The target is a formyl transferase N-terminal domain-containing protein from Thalassobaculaceae: MIAVPGKEALDRLYATFDEGSPFPGRLIGFVTDVIVPIGYLKATRLAPVNFHPGPPEYPGLRAIEFAHRERARSYGVTAHAMTLPVDSGQIIGVNRFPVPAGTTDDTLRFQTWRAAYALLLHLLPVLASDAAPTPVGAEWAERVCTDAAWRTLPGET

The starting design is an 85-residue minibinder: MEKLEEKILSRKDKKEFYKSLRKAKSKEEIIEVLKKFFSKISENQKKYGAKMIFIFPIPDEESKKFLKKIAKEEEKELEKIEKKE

Computed backbone of the complex, before any changes:
């Protein structure tokens, strides 16, 4: 059981560990909306990492929607320490790509998925090691692309 | 940078993954393909001593479309590389 497709499978996996025994590997969230409970994060031996489907300018679950609405000319994927609150941990990698004018929502989503796999493959040696990943010099924007923020925009439901 | 990626996920492993993604017809089949992919990465890392455990998304219709498109395009790129060798 080394790959789980969501929260229920994650909970079943963690139920197999004895209380107080640290999880023996590195937990990696890959383009997932699962919020990992703080107790699971504290029970890991190696720092957990998350792959967010957005660059540091677009934290939050609605990142792609905000970027598309704003006609962003650049987008990307961010690998970062898995902490609370979500999308706030130190950034260990960013994969950016250009977004030409007229790029459709479908094309943007496709490019984002492709960039996520490329960043994962690039970081595999770091993620597989016992060492703590080295932060890069990128920082998250203060604006978070939440459902609530999305609903306040003109023309959105 | 290509050598690092191939040490962990070989061209053969990538071909098998992309072929399986392209052929998958249901959400359940894609979940199994993703499980195999991420498990293969973790197995190939045994020399580092740490296991990687992946939380990956349950695919929706948009995700399925994009994963299949990635598979098709990456198969083409692998063919180009092999022809040059």
């Amino acid at each position: 059981m080394i790959a789980v497709p969501g929260k229920e499978a994650l909970d079943r996996l963690y139920a197999t560990f004895d209380e107080g025994s640290p999880f023996p590997g590195r937990l990696i969230g890959f383009v997932t909306d699962v919020i990992v409970p703080i107790g699971y994060l504290k029970a890991t031996r190696l720092a957990p990492v998350n792959f967010h489907p957005g660059p540091p300018e677009y934290p939050g679950l609605r990142a792609i929607e905000f970027a598309h609405r704003e006609r962003a000319r650049s987008y990307g994927v961010t690998a970062h320490a898995m902490t609370l609150p979500v999308d706030s941990g130190q950034i260990i990698g960013v994969n950016r790509f250009p977004v030409p004018a007229g790029t459709t929502d479908d094309t943007l989503r496709f490019q984002t998925w492709r960039a996520a796999y490329a960043l994962l493959l690039h970081l595999l040696p770091v993620l597989a090691s016992d060492a703590a990943p080295t932060p890069v010099g990128a920082e998250w924007a203060e604006r978070v692309c939440t459902d609530a923020a999305w609903r306040t925009l003109p023309g959105e439901t | 940078m290509e050598k690092l990626e191939e040490k962990i996920l070989s061209r053969k492993d990538k071909k098998e993954f992309y072929k399986s993604l392209r052929k998958a017809k249901s959400k359940e089949e894609i979940i199994e393909v993703l499980k195999k992919f991420f498990s293969k990465i973790s197995e190939n890392q045994k020399k580092y001593g740490a296991k990687m455990i992946f939380i990956f998304p349950i695919p929706d219709e948009e995700s399925k479309k994009f994963l299949k498109k990635i598979a098709k395009e990456e198969e083409k790129e692998l063919e180009k590389i092999e022809k040059k060798e």

At the center of the site, binder residues 51 to 56 form backbone hydrogen bonds with target I2 and V4 on one side and target R26, I28 and F30 on the other. The binder's fourth helix covers target F110, W113 and R114, while its first and third helices reach a hydrophobic stretch from target Y117 to A128.

All structures and binding effects here are computed, not measured. Each variant mutates the parent sequence, meaning the best binder so far.

The first variant combines M52K, I53N and F66Y, and it comes out far behind in the prediction. In the parent, M52 touches target I28 and L127, I53 lies against target L13 and F23, and F66 meets target F110 and W113. Adding charge or polarity to these greasy contacts is plausibly costly, but the variant cannot be placed reliably, and no single mutation can be blamed.

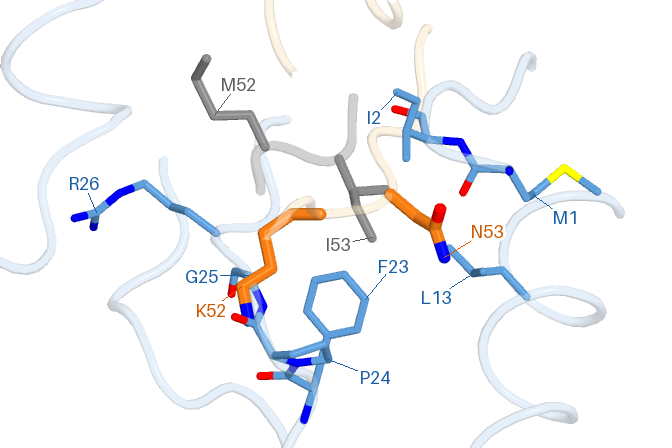
I53N and M52K are overlaid on the parent's pose near target I2, L13, F23 and R26, with old side chains gray, new ones orange and target residues blue. In every panel, a dashed line is a polar contact in that particular model; the text counts only contacts that most of the models share.

E62D, L67M and E73M, all in the fourth helix, also fall far behind. D62 keeps the negative charge that sat near target D106, M67 replaces a leucine touching target W113, and M73 cannot form the salt bridge to target R114. That lost charge pair may matter, though the modelled complex is too uncertain to tell.

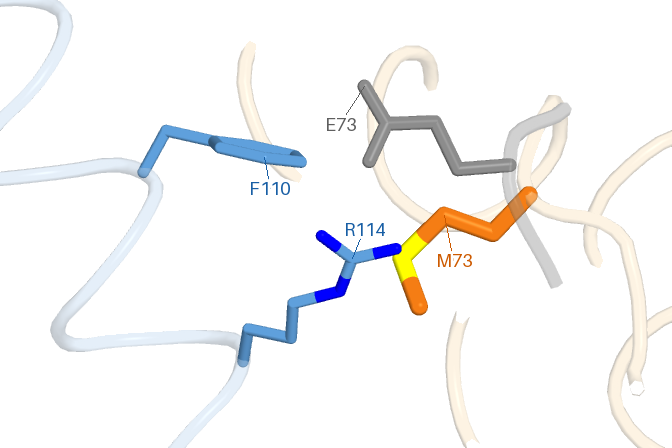
E73M is shown with target F110 and R114.

With I41V, Q45M and E73W, the design trails the parent by a wide margin. Valine shortens a side chain that reached target L124, methionine alters the contact with target A128, and tryptophan puts bulk where glutamate paired with target R114. No dependable binding mode emerges to separate these effects.

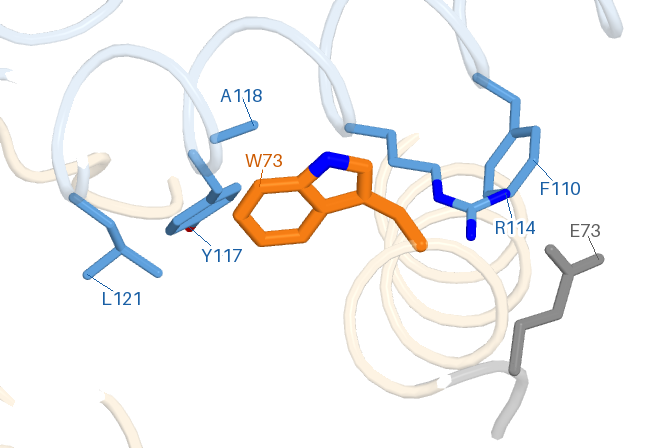
E73W is overlaid on the parent's pose beside target F110, R114 and Y117.

P57I, F66I and I70W together land far behind. All three original residues touch target W113, P57 from a loop and the others from the fourth helix. Reshaping them at once probably spoils the fit around that ring, although the new contacts are unresolved.

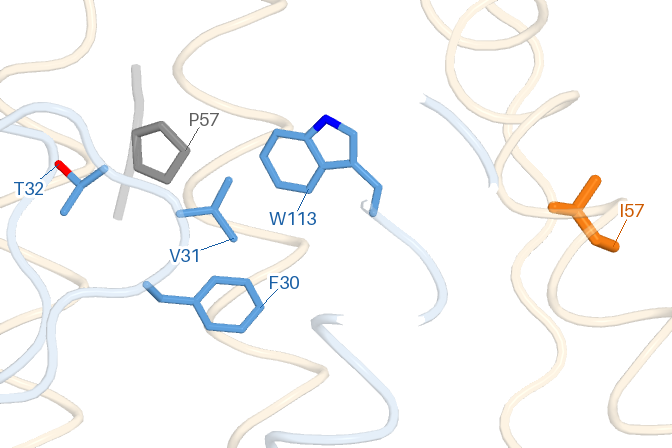
P57I is laid onto the parent's pose near target V31, T32 and W113.

The prediction puts K35F, M52Y and P57M far behind as well. Binder K35 only grazes target A3, but M52 nestles among target I28, L124 and L127, and P57 rests on target V31 and W113. A rigid tyrosine may fit poorly, and losing proline may loosen the loop; without a trustworthy structure, both remain guesses.

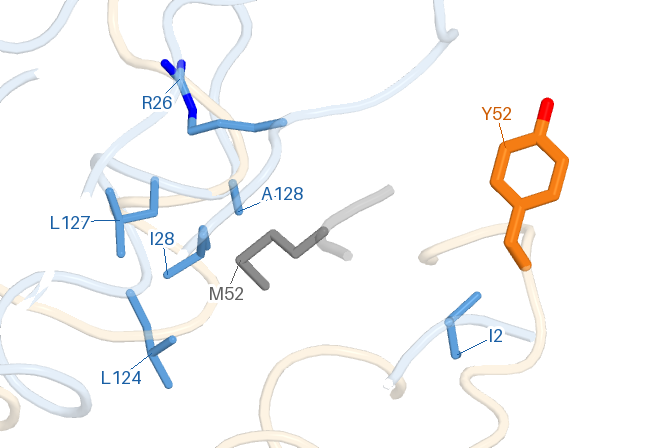
M52Y is superimposed on the parent's pose among target I28, L124, L127 and A128.

A variant carrying I8L, I53N and K69I comes out far behind. Binder I8 originally contacts target L124, and K69 contacts target F110. I53N again removes a hydrophobic side chain from beside target L13 and F23, making it a suspect, but it is never tested alone and this complex is also uncertain.

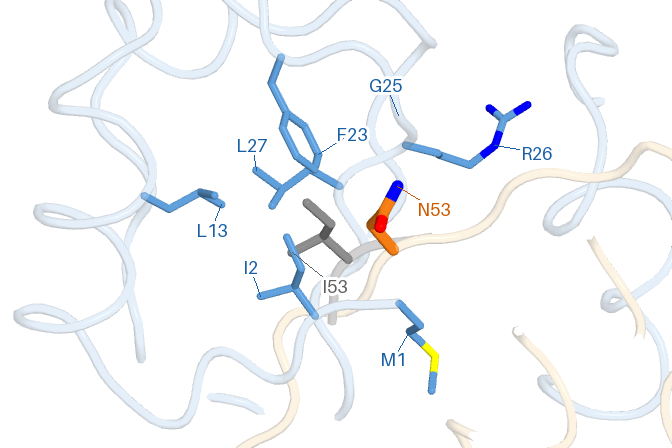
I53N appears with target I2, L13, F23 and L27.

L9I, S39F and I55Y leave the design far behind the parent. Binder L9 hardly reaches target L121, whereas S39 sits against target I2, and I55 is surrounded by target V4, L10, L27, T32 and V34. The new rings may crowd the strand pairing, though the prediction settles on no clear arrangement.

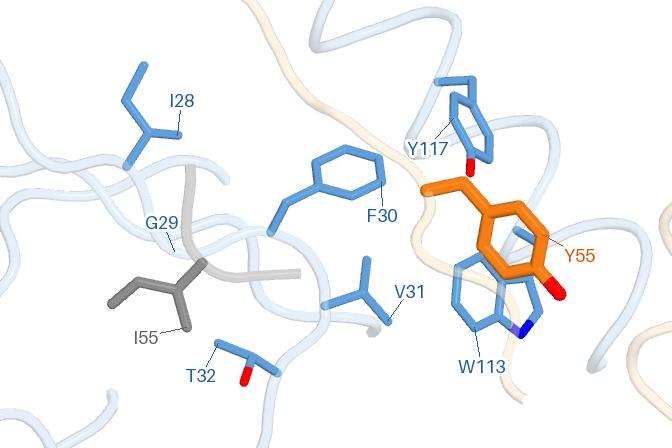
I55Y is overlaid on the parent's pose near target F30, T32, W113 and Y117.

I55R alone falls far behind. It puts a long, charged side chain at a strand position enclosed by mostly nonpolar target residues, and the binder no longer docks convincingly. Excess length and buried charge are both reasonable explanations.

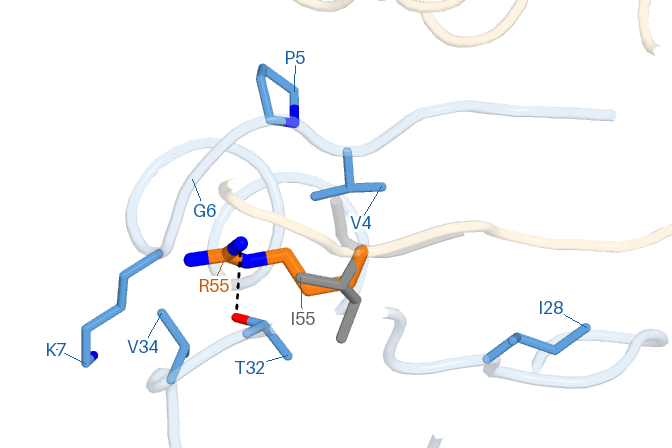
I55R is drawn with target V4, G6, T32 and V34.

Combining L9T, I55W and L67R also gives a large predicted setback. Beyond the peripheral change at position 9, tryptophan greatly enlarges residue 55, and arginine replaces the leucine against target W113. The new contacts are unknown, but the result is consistent with limited room at position 55.

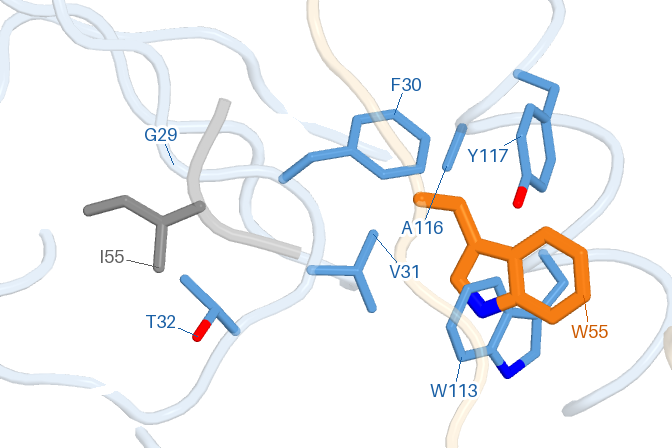
I55W is laid onto the parent's pose beside target F30, T32, W113 and Y117.

On its own, S39W comes out far behind. The small serine in the third helix lies against target I2, at the edge of the paired strands. Neither this variant nor the one containing S39F yields a credible complex, suggesting that a large ring does not fit here.

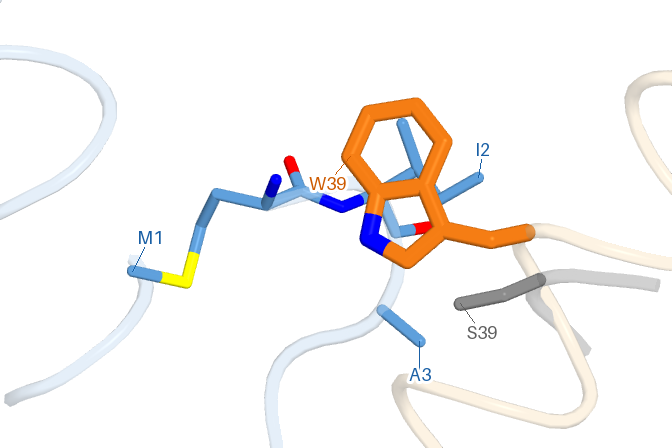
S39W is superimposed on the parent's pose next to target M1, I2 and A3.

I53F comes out behind, though less severely. The strand keeps its backbone bonds to target R26 and I28, and phenylalanine still touches target I2, L13 and F23. It gains target M1 and G25 but loses L27, while binder I31 loses target P5. Despite some new contacts elsewhere, branched isoleucine seems to suit this pocket better.

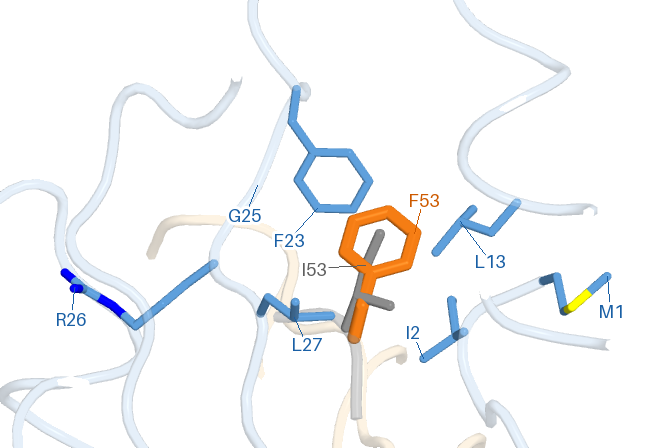
I53F is shown among target M1, I2, L13, F23, G25 and L27.

I55N comes out far ahead in the prediction. The side chain gives up isoleucine's contacts with target L27, T32 and V34, stays against V4 and L10, and forms hydrogen bonds to the target backbone at V4 and G6. Strand pairing with target I28 and F30 persists. Elsewhere, binder A50 gains a backbone bond to target A128 and binder I58 reaches target G6, although binder F38 and F54 lose some packing.

A compact amide apparently satisfies backbone groups in this pocket without the bulk of tyrosine, arginine or tryptophan. Even a site lined with greasy side chains can offer polar partners. I55N is carried forward in the parent sequence.

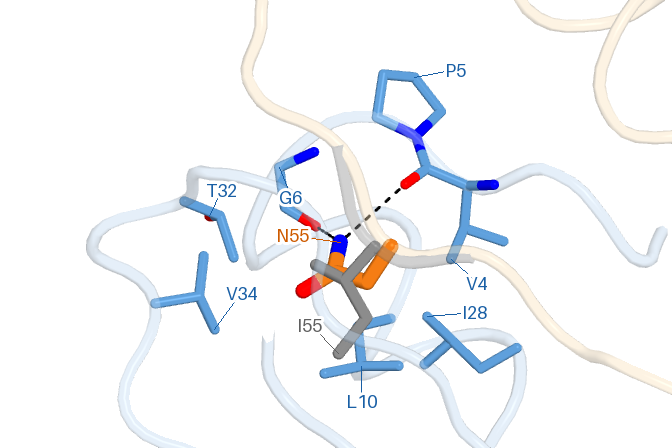
I55N is drawn with target V4, G6, L10, T32 and V34.

Against this new parent, M52L comes out about level. Leucine keeps the contact with target I28 and trades target L127 and A128 for R26. Either hydrophobic side chain seems acceptable at this end of the strand, and the parent retains methionine.

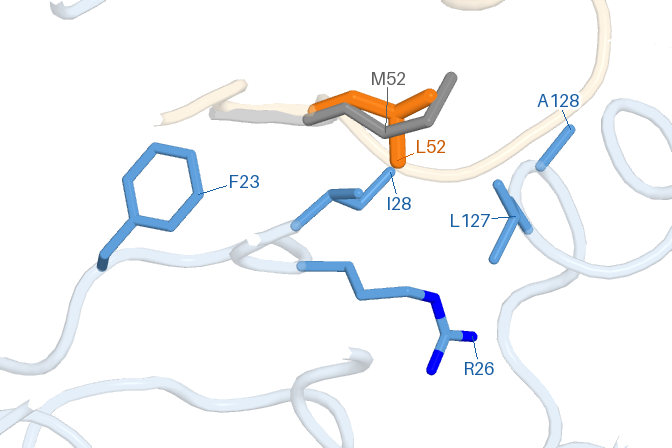
M52L appears beside target R26, I28, L127 and A128.

F17Y, in the second helix, drops far behind. The added hydroxyl turns a packing contact with target Y117 into a hydrogen bond, but neighboring binder Y18 loses both its own hydrogen bond and its packing with that residue. The two binder tyrosines may compete for one partner, so a new bond must be weighed against what it displaces.

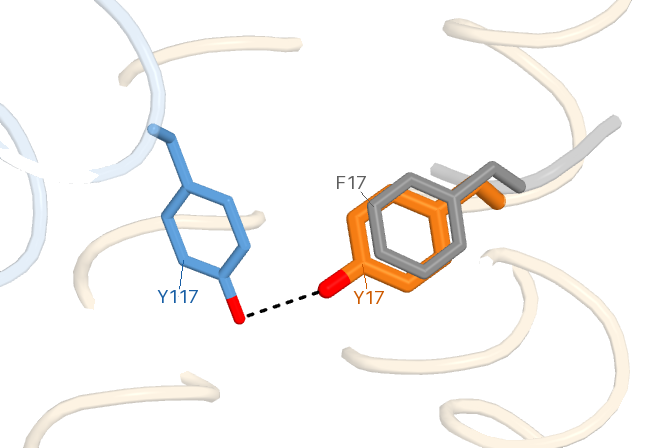
F17Y is shown with target Y117.

E5L, K35M and Q45A together move far ahead in the prediction. Binder L5 touches target L121 and L124, where glutamate touched L121 and P125. M35 keeps target A3 but releases P5, A45 still meets target A128, and binder F38 regains its contact with target F30. Nonpolar side chains probably match these hydrophobic surfaces better and cost less to remove from water. The credit belongs to the set, and all three mutations join the parent sequence.

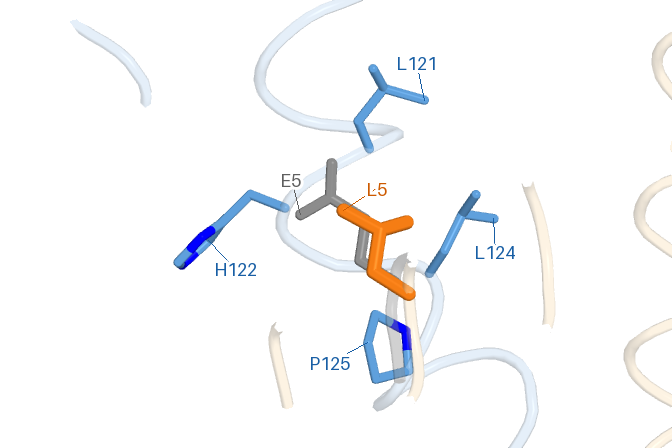
E5L is drawn alongside target L121, L124 and P125.

K69R finishes roughly even with that parent and is not kept. Lysine and arginine both lie against target F110, and their shared length and positive charge presumably let them do the same job.

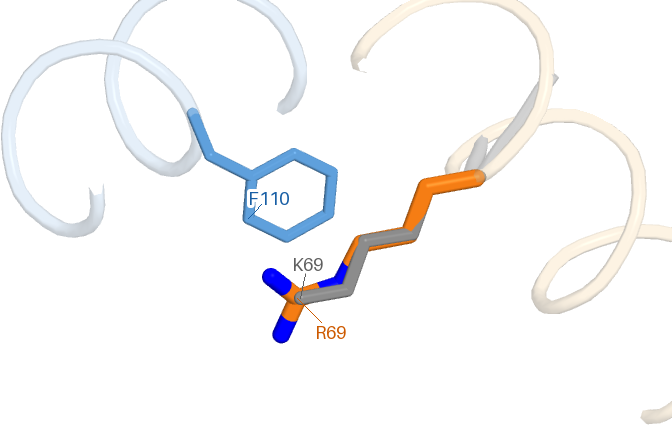
K69R appears next to target F110.

Y18R comes out far behind. Tyrosine both rests against target Y117 and hydrogen bonds to it, whereas arginine finds no lasting partner on the target. Binder F54 also loses its backbone bond to target I2. Together with F17Y, this suggests that the tyrosine pairing helps hold the wider interface in place.

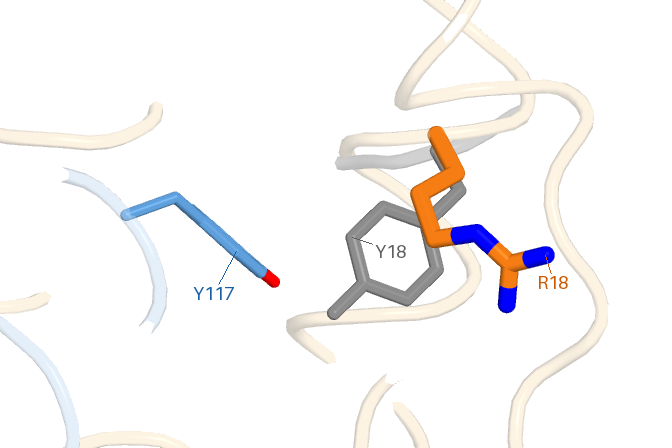
Y18R is shown beside target Y117.

The best design overall carries E5L, K35M, Q45A and I55N, and it comes out far ahead of the start with a confidently predicted interface: MEKLLEKILSRKDKKEFYKSLRKAKSKEEIIEVLMKFFSKISENAKKYGAKMIFNFPIPDEESKKFLKKIAKEEEKELEKIEKKE

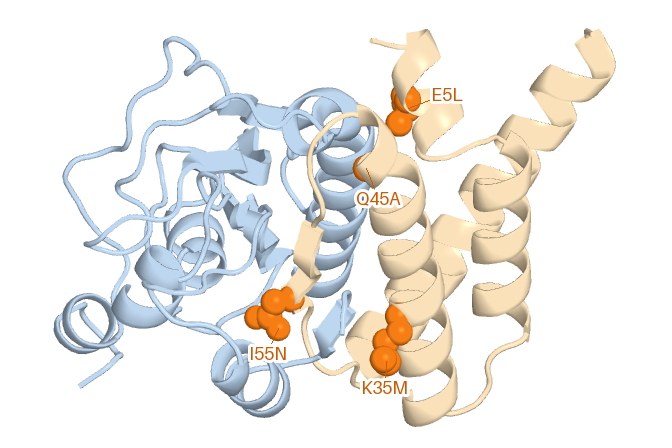
The final complex shows the target in pale blue and the binder in pale orange, with the side chains changed by E5L, K35M, Q45A and I55N as orange spheres.

For this target, the predictions favor a binder strand paired between target residues 2 to 6 and 26 to 30. Along that strand they favor methionine or leucine at 52, isoleucine at 53 and, most clearly, asparagine at 55 to bond with the target backbone. Target Y117 is best served by binder F17 and Y18 together. Nonpolar residues at binder positions 5, 35 and 45 are favored as a group, facing target L121, L124, A3 and A128.

The favored design also keeps binder P57, F66, L67 and I70 around target W113, and binder E73 paired with target R114, though these positions were only changed in combinations. Lysine and arginine serve about equally at 69. The predictions argue against large rings at 39, phenylalanine at 53, bulky or long charged side chains at 55, and changes that separate binder Y18 from target Y117.